The starting design was a 64-residue minibinder that laid two helices against a helical face of its target, prephenate dehydrogenase from Paraferrimonas. All structures and binding effects described here were predicted by computation, and none was measured in a laboratory.

Target sequence: MATDTVLAQIRASLQTAYRQVHDADKTLEQLGQKGHANFGKIFKADQGFTAESNRFMPYLEEVVSDYDKLAASEQLDPEQLKPLVSKLGLLLNTLAQFKQQLSGAQKSQS

Starting binder sequence: MFDFEFFEAVFERFEDILEALEEMMEESKGNEELAKFYQEIYEALLKFMEQFKERIREAEKEEQ

Backbone model:
């Protein structure tokens, strides 16, 4: 029961994050095309991600891959769960921060 | 526009995960290594949830 809840809620979070990540990456592409600062890698090498990108989608795909491996096992492996939760939380919080900063930047540019 | 519906749903899902982790920690009494893994995951998730809560609050203030 508890392990089913963990897997289901992570899956739901990943499923709904695709739209948000896609939209965020489109915004990053548009900012780059307009000559705004070239964004470096979204996450540093010491934050747990293997992916290295100036876009969100590769990081989401890494978490989805971690999820698929975790979910393929009948027992929830805590050694796999820990980096997955850490990366998911970091990804979603950074995405929220980016979306919030965009809202503030929109108001400032008037 | 800040997507309150998405991030509030994330927060609610993480609350369900925290509750499940508490149950898994209780079930892991007698296996210190396993219980420690679950506790570390719980603490990490709680920290991210505090960040989410603050961002939702800040965004709500901007809408008022």
């Amino acid at each position: 029961m508890a392990t089913d809840t963990v897997l289901a809620q992570i899956r739901a979070s990943l499923q709904t994050a695709y739209r948000q990540v896609h939209d965020a990456d489109k915004t990053l592409e548009q900012l780059g095309q307009k000559g705004h600062a070239n964004f470096g890698k979204i996450f540093k090498a010491d934050q747990g991600f293997t992916a290295e990108s100036n876009r969100f989608m590769p990081y989401l795909e890494e978490v989805v891959s971690d999820y698929d491996k975790l979910a393929a096992s009948e027992q929830l492996d805590p050694e796999q769960l820990k980096p997955l939760v850490s990366k998911l939380g970091l990804l979603l919080n950074t995405l929220a921060q980016f979306k919030q900063q965009l809202s503030g930047a929109q108001k400032s540019q008037s | 526009m800040f997507d309150f519906e998405f991030f509030e749903a994330v927060f609610e899902r993480f609350e369900d995960i925290l509750e499940a982790l508490e149950e898994m920690m209780e079930e892991s009494k007698g296996n210190e290594e396993l219980a420690k893994f679950y506790q570390e995951i719980y603490e990490a998730l709680l920290k991210f949830m505090e960040q989410f809560k603050e961002r939702i609050r800040e965004a709500e203030k901007e809408e008022q």

Along the binder's first helix, Phe6, Phe7, Val10, Phe14 and Ile17 formed a nonpolar stripe facing two stretches of the target, Val6 to Gln20 and Leu88 to Lys99. The second helix ran back along the target from Pro78 to Gln100. It mixed nonpolar packing with polar links, including a salt bridge from binder Glu40 to target Lys82.

The first trial put leucine in place of Ala20, and the variant was a far poorer predicted binder. In the first helix, alanine had rested against the target's Ala2 and Thr5. The variant could not be placed reliably on the target, so its contacts were unknown, but a site suited to a methyl group may have lacked room for leucine. The starting design remained the current lead.

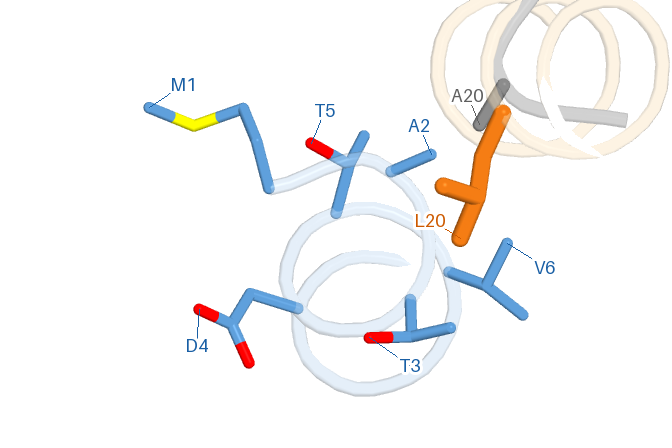
Leucine in place of Ala20, overlaid on the earlier pose near target Ala2 and Thr5, with the old side chain gray, the new one orange and target residues blue. Only one of the repeated predictions is pictured each time, with dashes for its possible hydrogen bonds; only those that persist from model to model count as bonds in the text.

Glycine in place of Phe37, in the second helix, gave a better predicted binder and became the current lead. The ring had lain against target Pro78 and Glu79, whereas glycine only grazed Pro78. Binder Tyr38 gained a hydrogen bond to the backbone of target Leu76, and binder Phe48 traded target Ser86 for Asn93. Removing a bulky group may have let the helix settle more favorably.

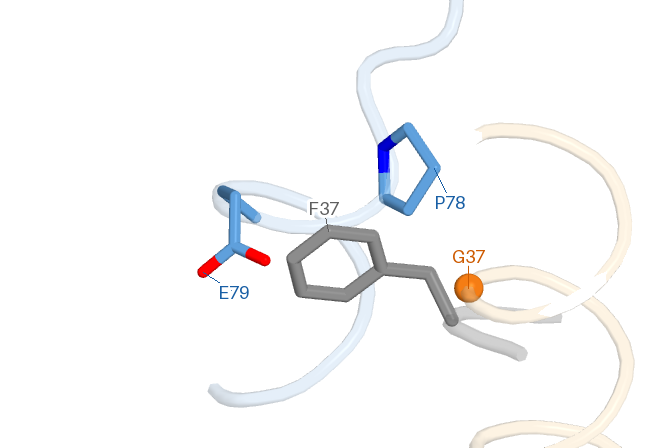
Glycine in place of Phe37, with target Pro78 and Glu79.

The next trial combined isoleucine in place of Ala44 with alanine in place of Glu62. This design was expected to be a stronger binder, and both substitutions were carried forward. Ile44 reached target Lys82, whose long hydrocarbon stem can accept nonpolar packing, where alanine had made no lasting contact. Near the end of the same helix, Ala62 gave up glutamate's hydrogen bond to target Gln100 but kept a backbone hydrogen bond to Lys107. Binder Phe48 also shifted from target Asn93 onto Ser86 and Leu90. Neither substitution could be credited alone.

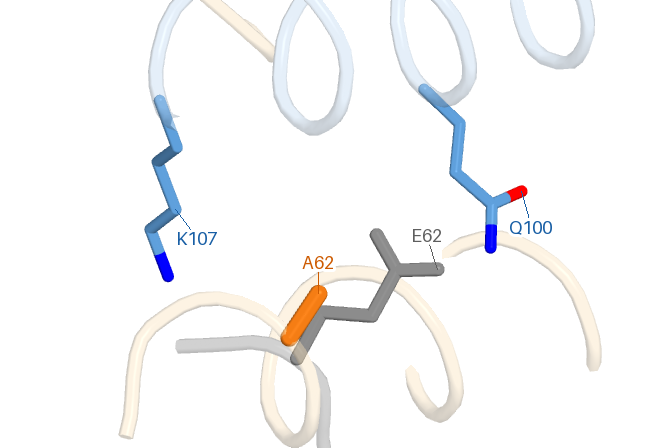
Alanine in place of Glu62, with target Gln100 and Lys107.

Phenylalanine in place of Tyr38, together with tyrosine in place of Ala59, made a poorer predicted binder and was set aside. Phe38 still met target Pro78 but lacked the hydroxyl that had bonded to the Leu76 backbone. Tyr59, despite its size, only brushed target Gln100, as alanine had. The lost hydrogen bond was one possible cause, but this trial could not separate the two substitutions.

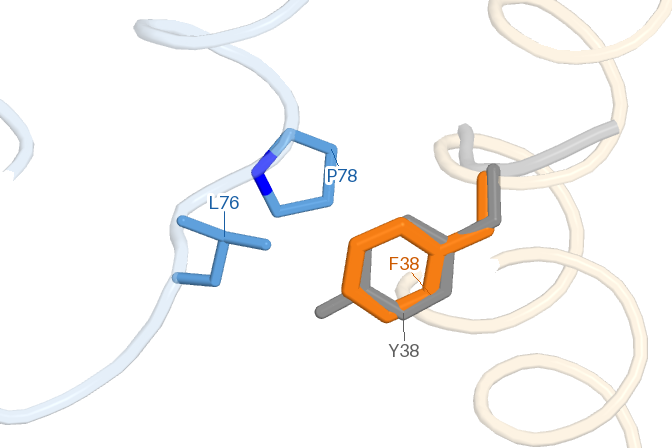
Phenylalanine in place of Tyr38, with target Leu76 and Pro78.

With leucine in place of Phe6, the design was expected to be a weaker binder than the current lead. Early in the first helix, the ring had spanned two target helices, touching Thr16, Ala17 and Gln20 on one and Leu92 on the other. Leucine kept only Gln20 of these and met Leu95 and Ala96 instead. The new contacts apparently did not replace the fit of a broad, flat ring.

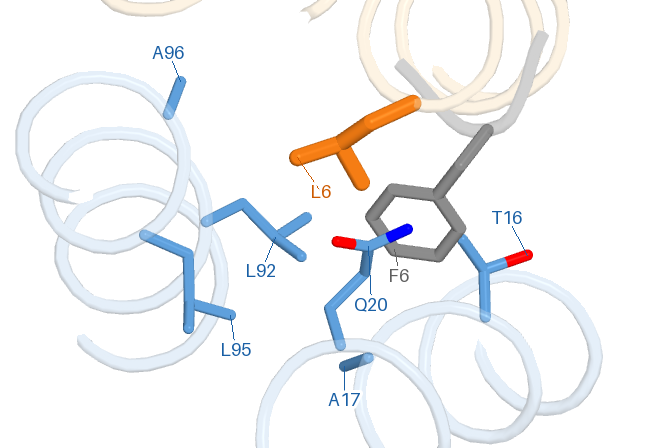
Leucine in place of Phe6, with target Thr16, Ala17, Gln20, Leu92, Leu95 and Ala96.

Phenylalanine in place of Tyr38 was then paired with alanine in place of Phe48. Predicted binding was about the same, and the current lead stood. Position 38 again lost its bond to target Leu76, and removing the ring at 48 ended its packing against target Ser86, Gly89 and Leu90. In possible compensation, binder Gln51 and the Ala48 backbone formed hydrogen bonds to target Asn93, while binder Ile44 picked up Ser86.

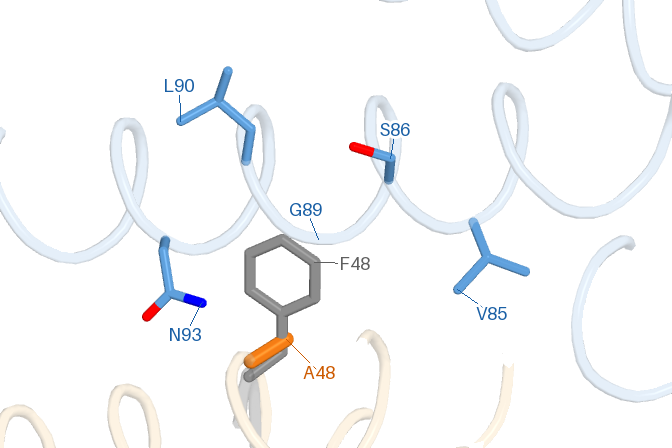
Alanine in place of Phe48, with target Val85, Ser86, Gly89, Leu90 and Asn93.

Isoleucine in place of Phe52 produced a better predicted binder, which took over as the current lead. From the second helix, phenylalanine had pressed against target Leu92 and Asn93, and the smaller isoleucine scarcely reached them. The only added contact was between binder Glu58 and target Gln100. Relief of crowding was plausible, though the contacts alone did not explain the gain.

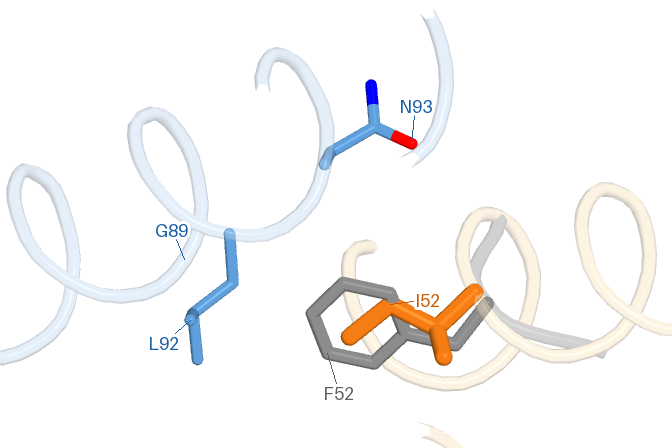
Isoleucine in place of Phe52, with target Gly89, Leu92 and Asn93.

Methionine in place of Phe7 was expected to give a weaker binder. The first-helix ring had covered target Leu95 and Ala96, and methionine held only Ala96. Nearby, binder Phe2 and Asp3 lost their packing against target Lys99 and Gln20, respectively. A slender, flexible side chain probably supported this end of the binder less well than a rigid ring.

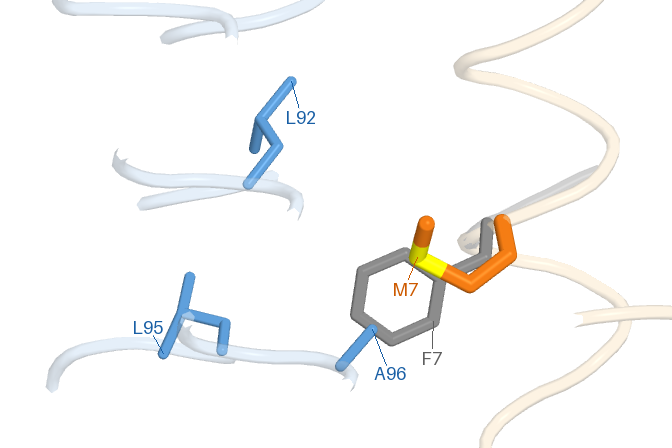
Methionine in place of Phe7, with target Leu92, Leu95 and Ala96.

Leucine in place of Phe6 was tried again, now on the design carrying Ile52, and the result was a far poorer predicted binder. Leucine retained target Thr16 and Gln20 but missed Ala17 and Leu92. Binder Asp3 also lost its hydrogen bond and packing with target Gln20, and binder Phe7 left target Leu95. These wider losses suggested that the ring helped position its neighbors.

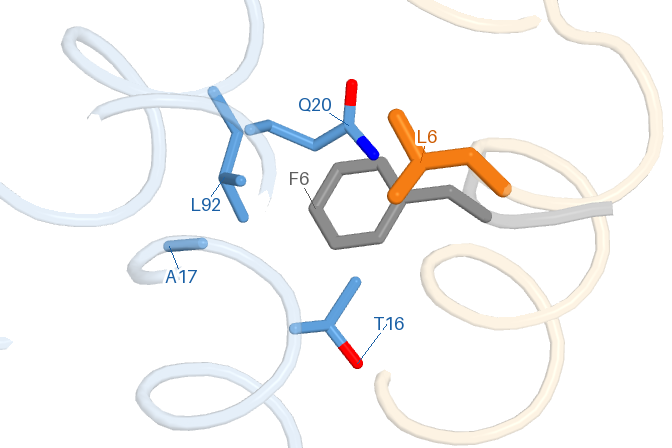
Leucine in place of Phe6, with target Thr16, Ala17, Gln20 and Leu92.

On its own, tyrosine in place of Ala59 yielded a poorer predicted binder. Alanine had no persistent partner late in the second helix, while tyrosine reached target Ser103. Binder Arg55 gained a hydrogen bond to target Gln100 as binder Glu58 lost its packing there. These exchanges offered no clear explanation, but the result suggested that Tyr59 had contributed to the earlier setback alongside Phe38.

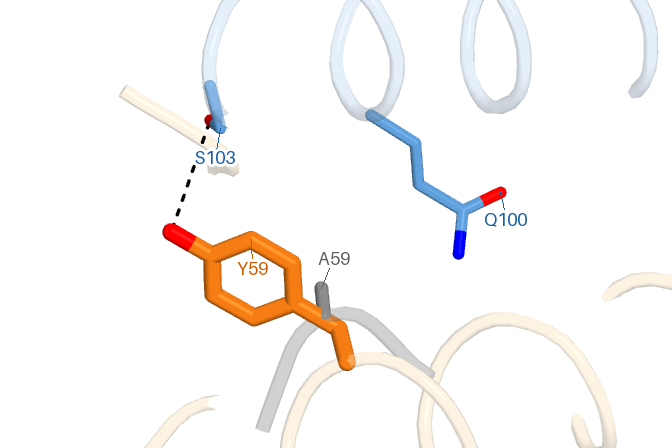
Tyrosine in place of Ala59, with target Gln100 and Ser103.

When tryptophan stood in place of Ile17, the design was expected to be a much weaker binder. Isoleucine had fitted against target Val6 and Gln9. Tryptophan kept Val6 and extended to Ile10, Val85 and Leu88, but its binder neighbors Arg13, Phe14 and Ala20 lost contact with target Gln9, Leu88 and Ala2, respectively. The large indole may have made its own contacts at the cost of propping the first helix away.

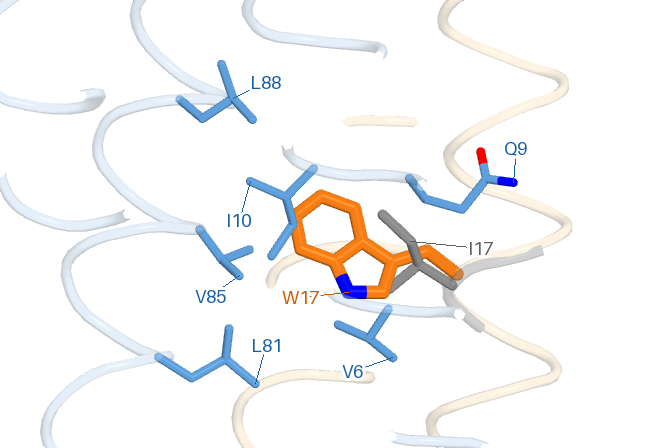
Tryptophan in place of Ile17, with target Val6, Gln9, Ile10, Leu81, Val85 and Leu88.

Glutamine in place of Glu58 left predicted binding essentially unchanged and was not kept. Both side chains lay against target Gln100 and formed a hydrogen bond with it. An amide can pair with another amide, so the negative charge seemed unnecessary at this point on the second helix.

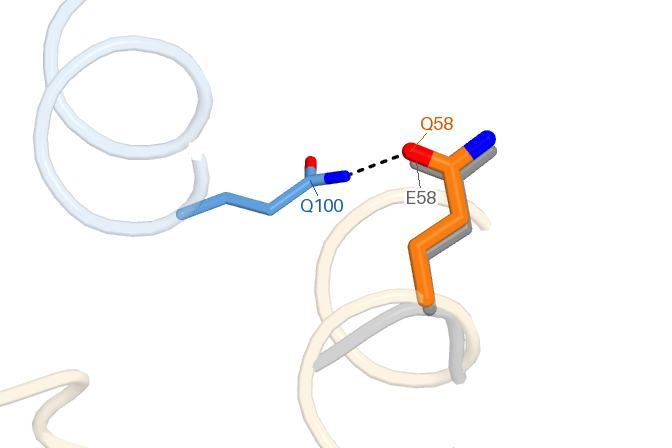
Glutamine in place of Glu58, with target Gln100.

Threonine in place of Leu34 made a comparable predicted binder, leaving the current lead as it was. Near the start of the second helix, either residue touched target Pro78. Threonine's methyl group may have supplied enough nonpolar surface for this contact at the edge of the interface.

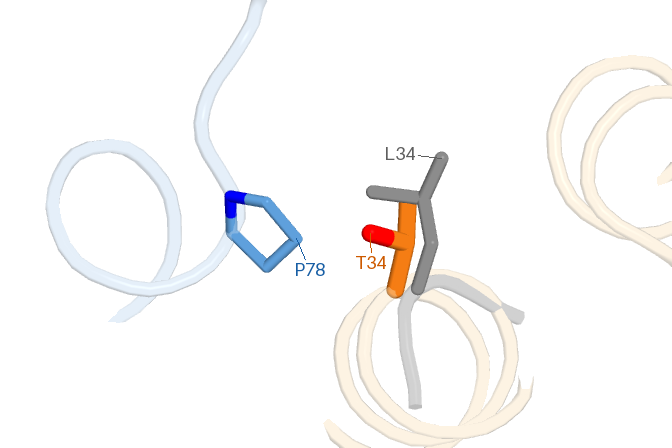
Threonine in place of Leu34, with target Pro78.

With alanine in place of Glu58, the design was expected to bind about as well as the current lead, and it was not adopted. Alanine lost the hydrogen bond to target Gln100 and made only a glancing contact. That bond evidently added little, perhaps because water could satisfy the same polar groups.

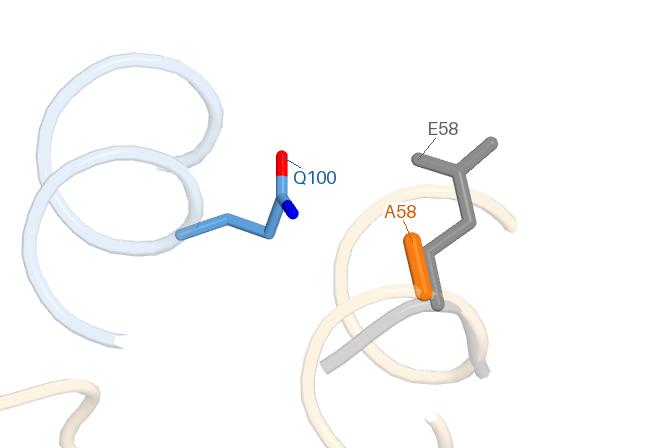
Alanine in place of Glu58, with target Gln100.

Isoleucine in place of Phe6 resulted in a far poorer predicted binder. It touched target Thr16 and Gln20 without reaching Ala17 or Leu92, and binder Asp3 again came away from Gln20. Branching the side chain closer to the backbone thus reproduced leucine's shortfall, suggesting that this site depended on shape and reach as well as nonpolar character.

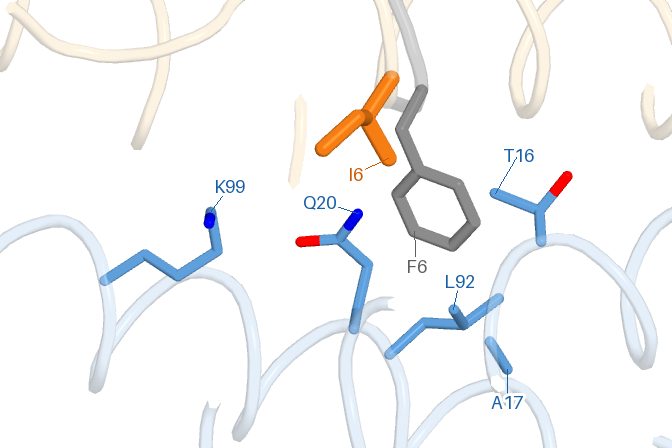
Isoleucine in place of Phe6, with target Thr16, Ala17, Gln20, Leu92 and Lys99.

Another trial joined leucine in place of Phe6 with isoleucine in place of Leu21, and this variant was expected to be a weaker binder. Leu6 again missed target Ala17 and Leu92. Farther along the first helix, Ile21 skimmed target Leu81, as leucine had, and also Val6. Among other changes, binder Arg13 gained a hydrogen bond to target Thr16. The decline was smaller than with Leu6 alone on the same lead, so Ile21 may have offset part of the loss.

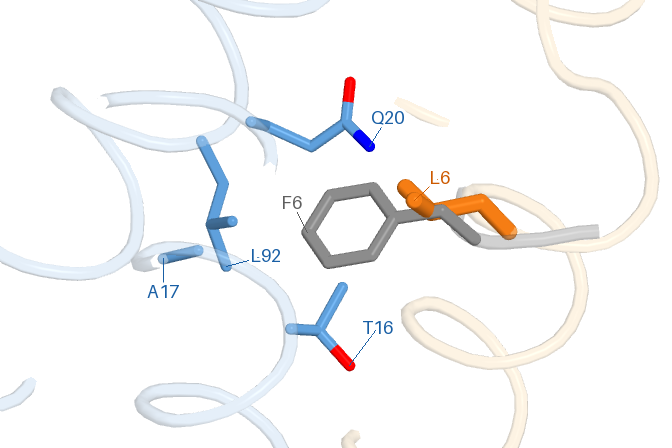
Leucine in place of Phe6 in the paired substitution, with target Thr16, Ala17, Gln20 and Leu92.

Phenylalanine in place of Tyr38, combined with alanine in place of Ile41, made little difference to predicted binding and was not carried forward. Phe38 exchanged the hydrogen bond to target Leu76 for packing against it. Ile41 had nestled among target Pro78, Leu81, Lys82 and Val85, while alanine kept only Leu81. Binder Ile44 and Glu40 gained packing against target Val85 and Lys82, respectively, and may have covered for the missing bulk.

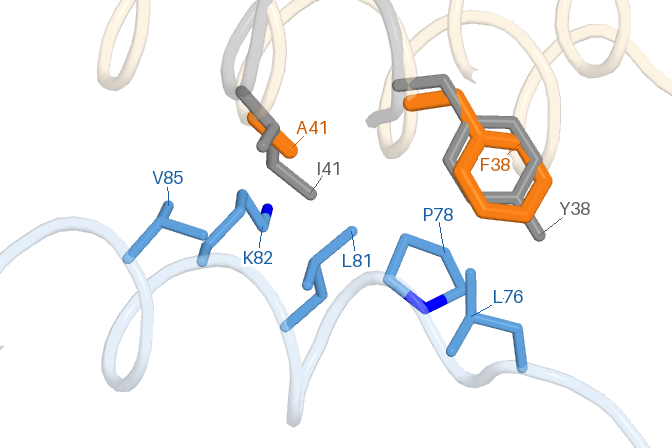
Alanine in place of Ile41 and phenylalanine in place of Tyr38, with target Leu76, Pro78, Leu81, Lys82 and Val85.

The best design overall carried glycine in place of Phe37, isoleucine in place of both Ala44 and Phe52, and alanine in place of Glu62. It was a far better predicted binder than the starting design, and its interface was modelled with confidence.

Final binder sequence: MFDFEFFEAVFERFEDILEALEEMMEESKGNEELAKGYQEIYEILLKFMEQIKERIREAEKAEQ

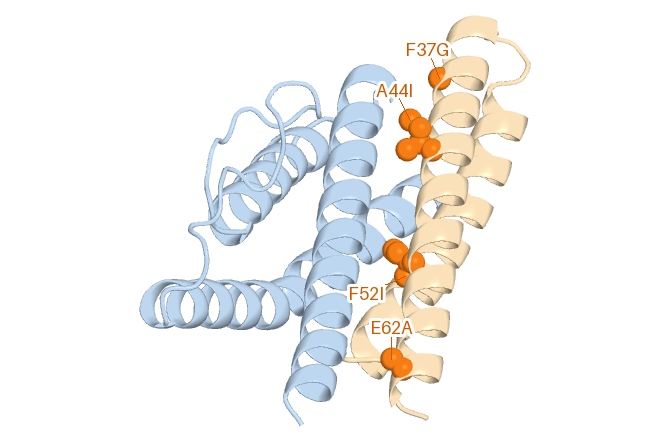
The final complex, with the target pale blue, the binder pale orange and the side chains that differ from the start shown as orange spheres.

Against this target, the predictions favored preserving the close fit of the binder's first helix. That meant phenylalanine at position 6 to bridge target Ala17 and Leu92, phenylalanine at 7 over target Leu95 and Ala96, a medium aliphatic side chain at 17 and a small one at 20. The changes to avoid were leucine or isoleucine at 6, methionine at 7, tryptophan at 17 and leucine at 20.

On the binder's second helix, the predictions favored glycine at 37 and isoleucine at 52 over aromatic rings, alanine over tyrosine at 59, and the pairing of Ile44 with Ala62. Positions 34 and 58 tolerated smaller side chains, as did 41 and 48 when combined with Phe38. The preferred binder therefore kept its aromatic anchors on the first helix and carried less bulk at selected sites on the second, even where that meant giving up a contact.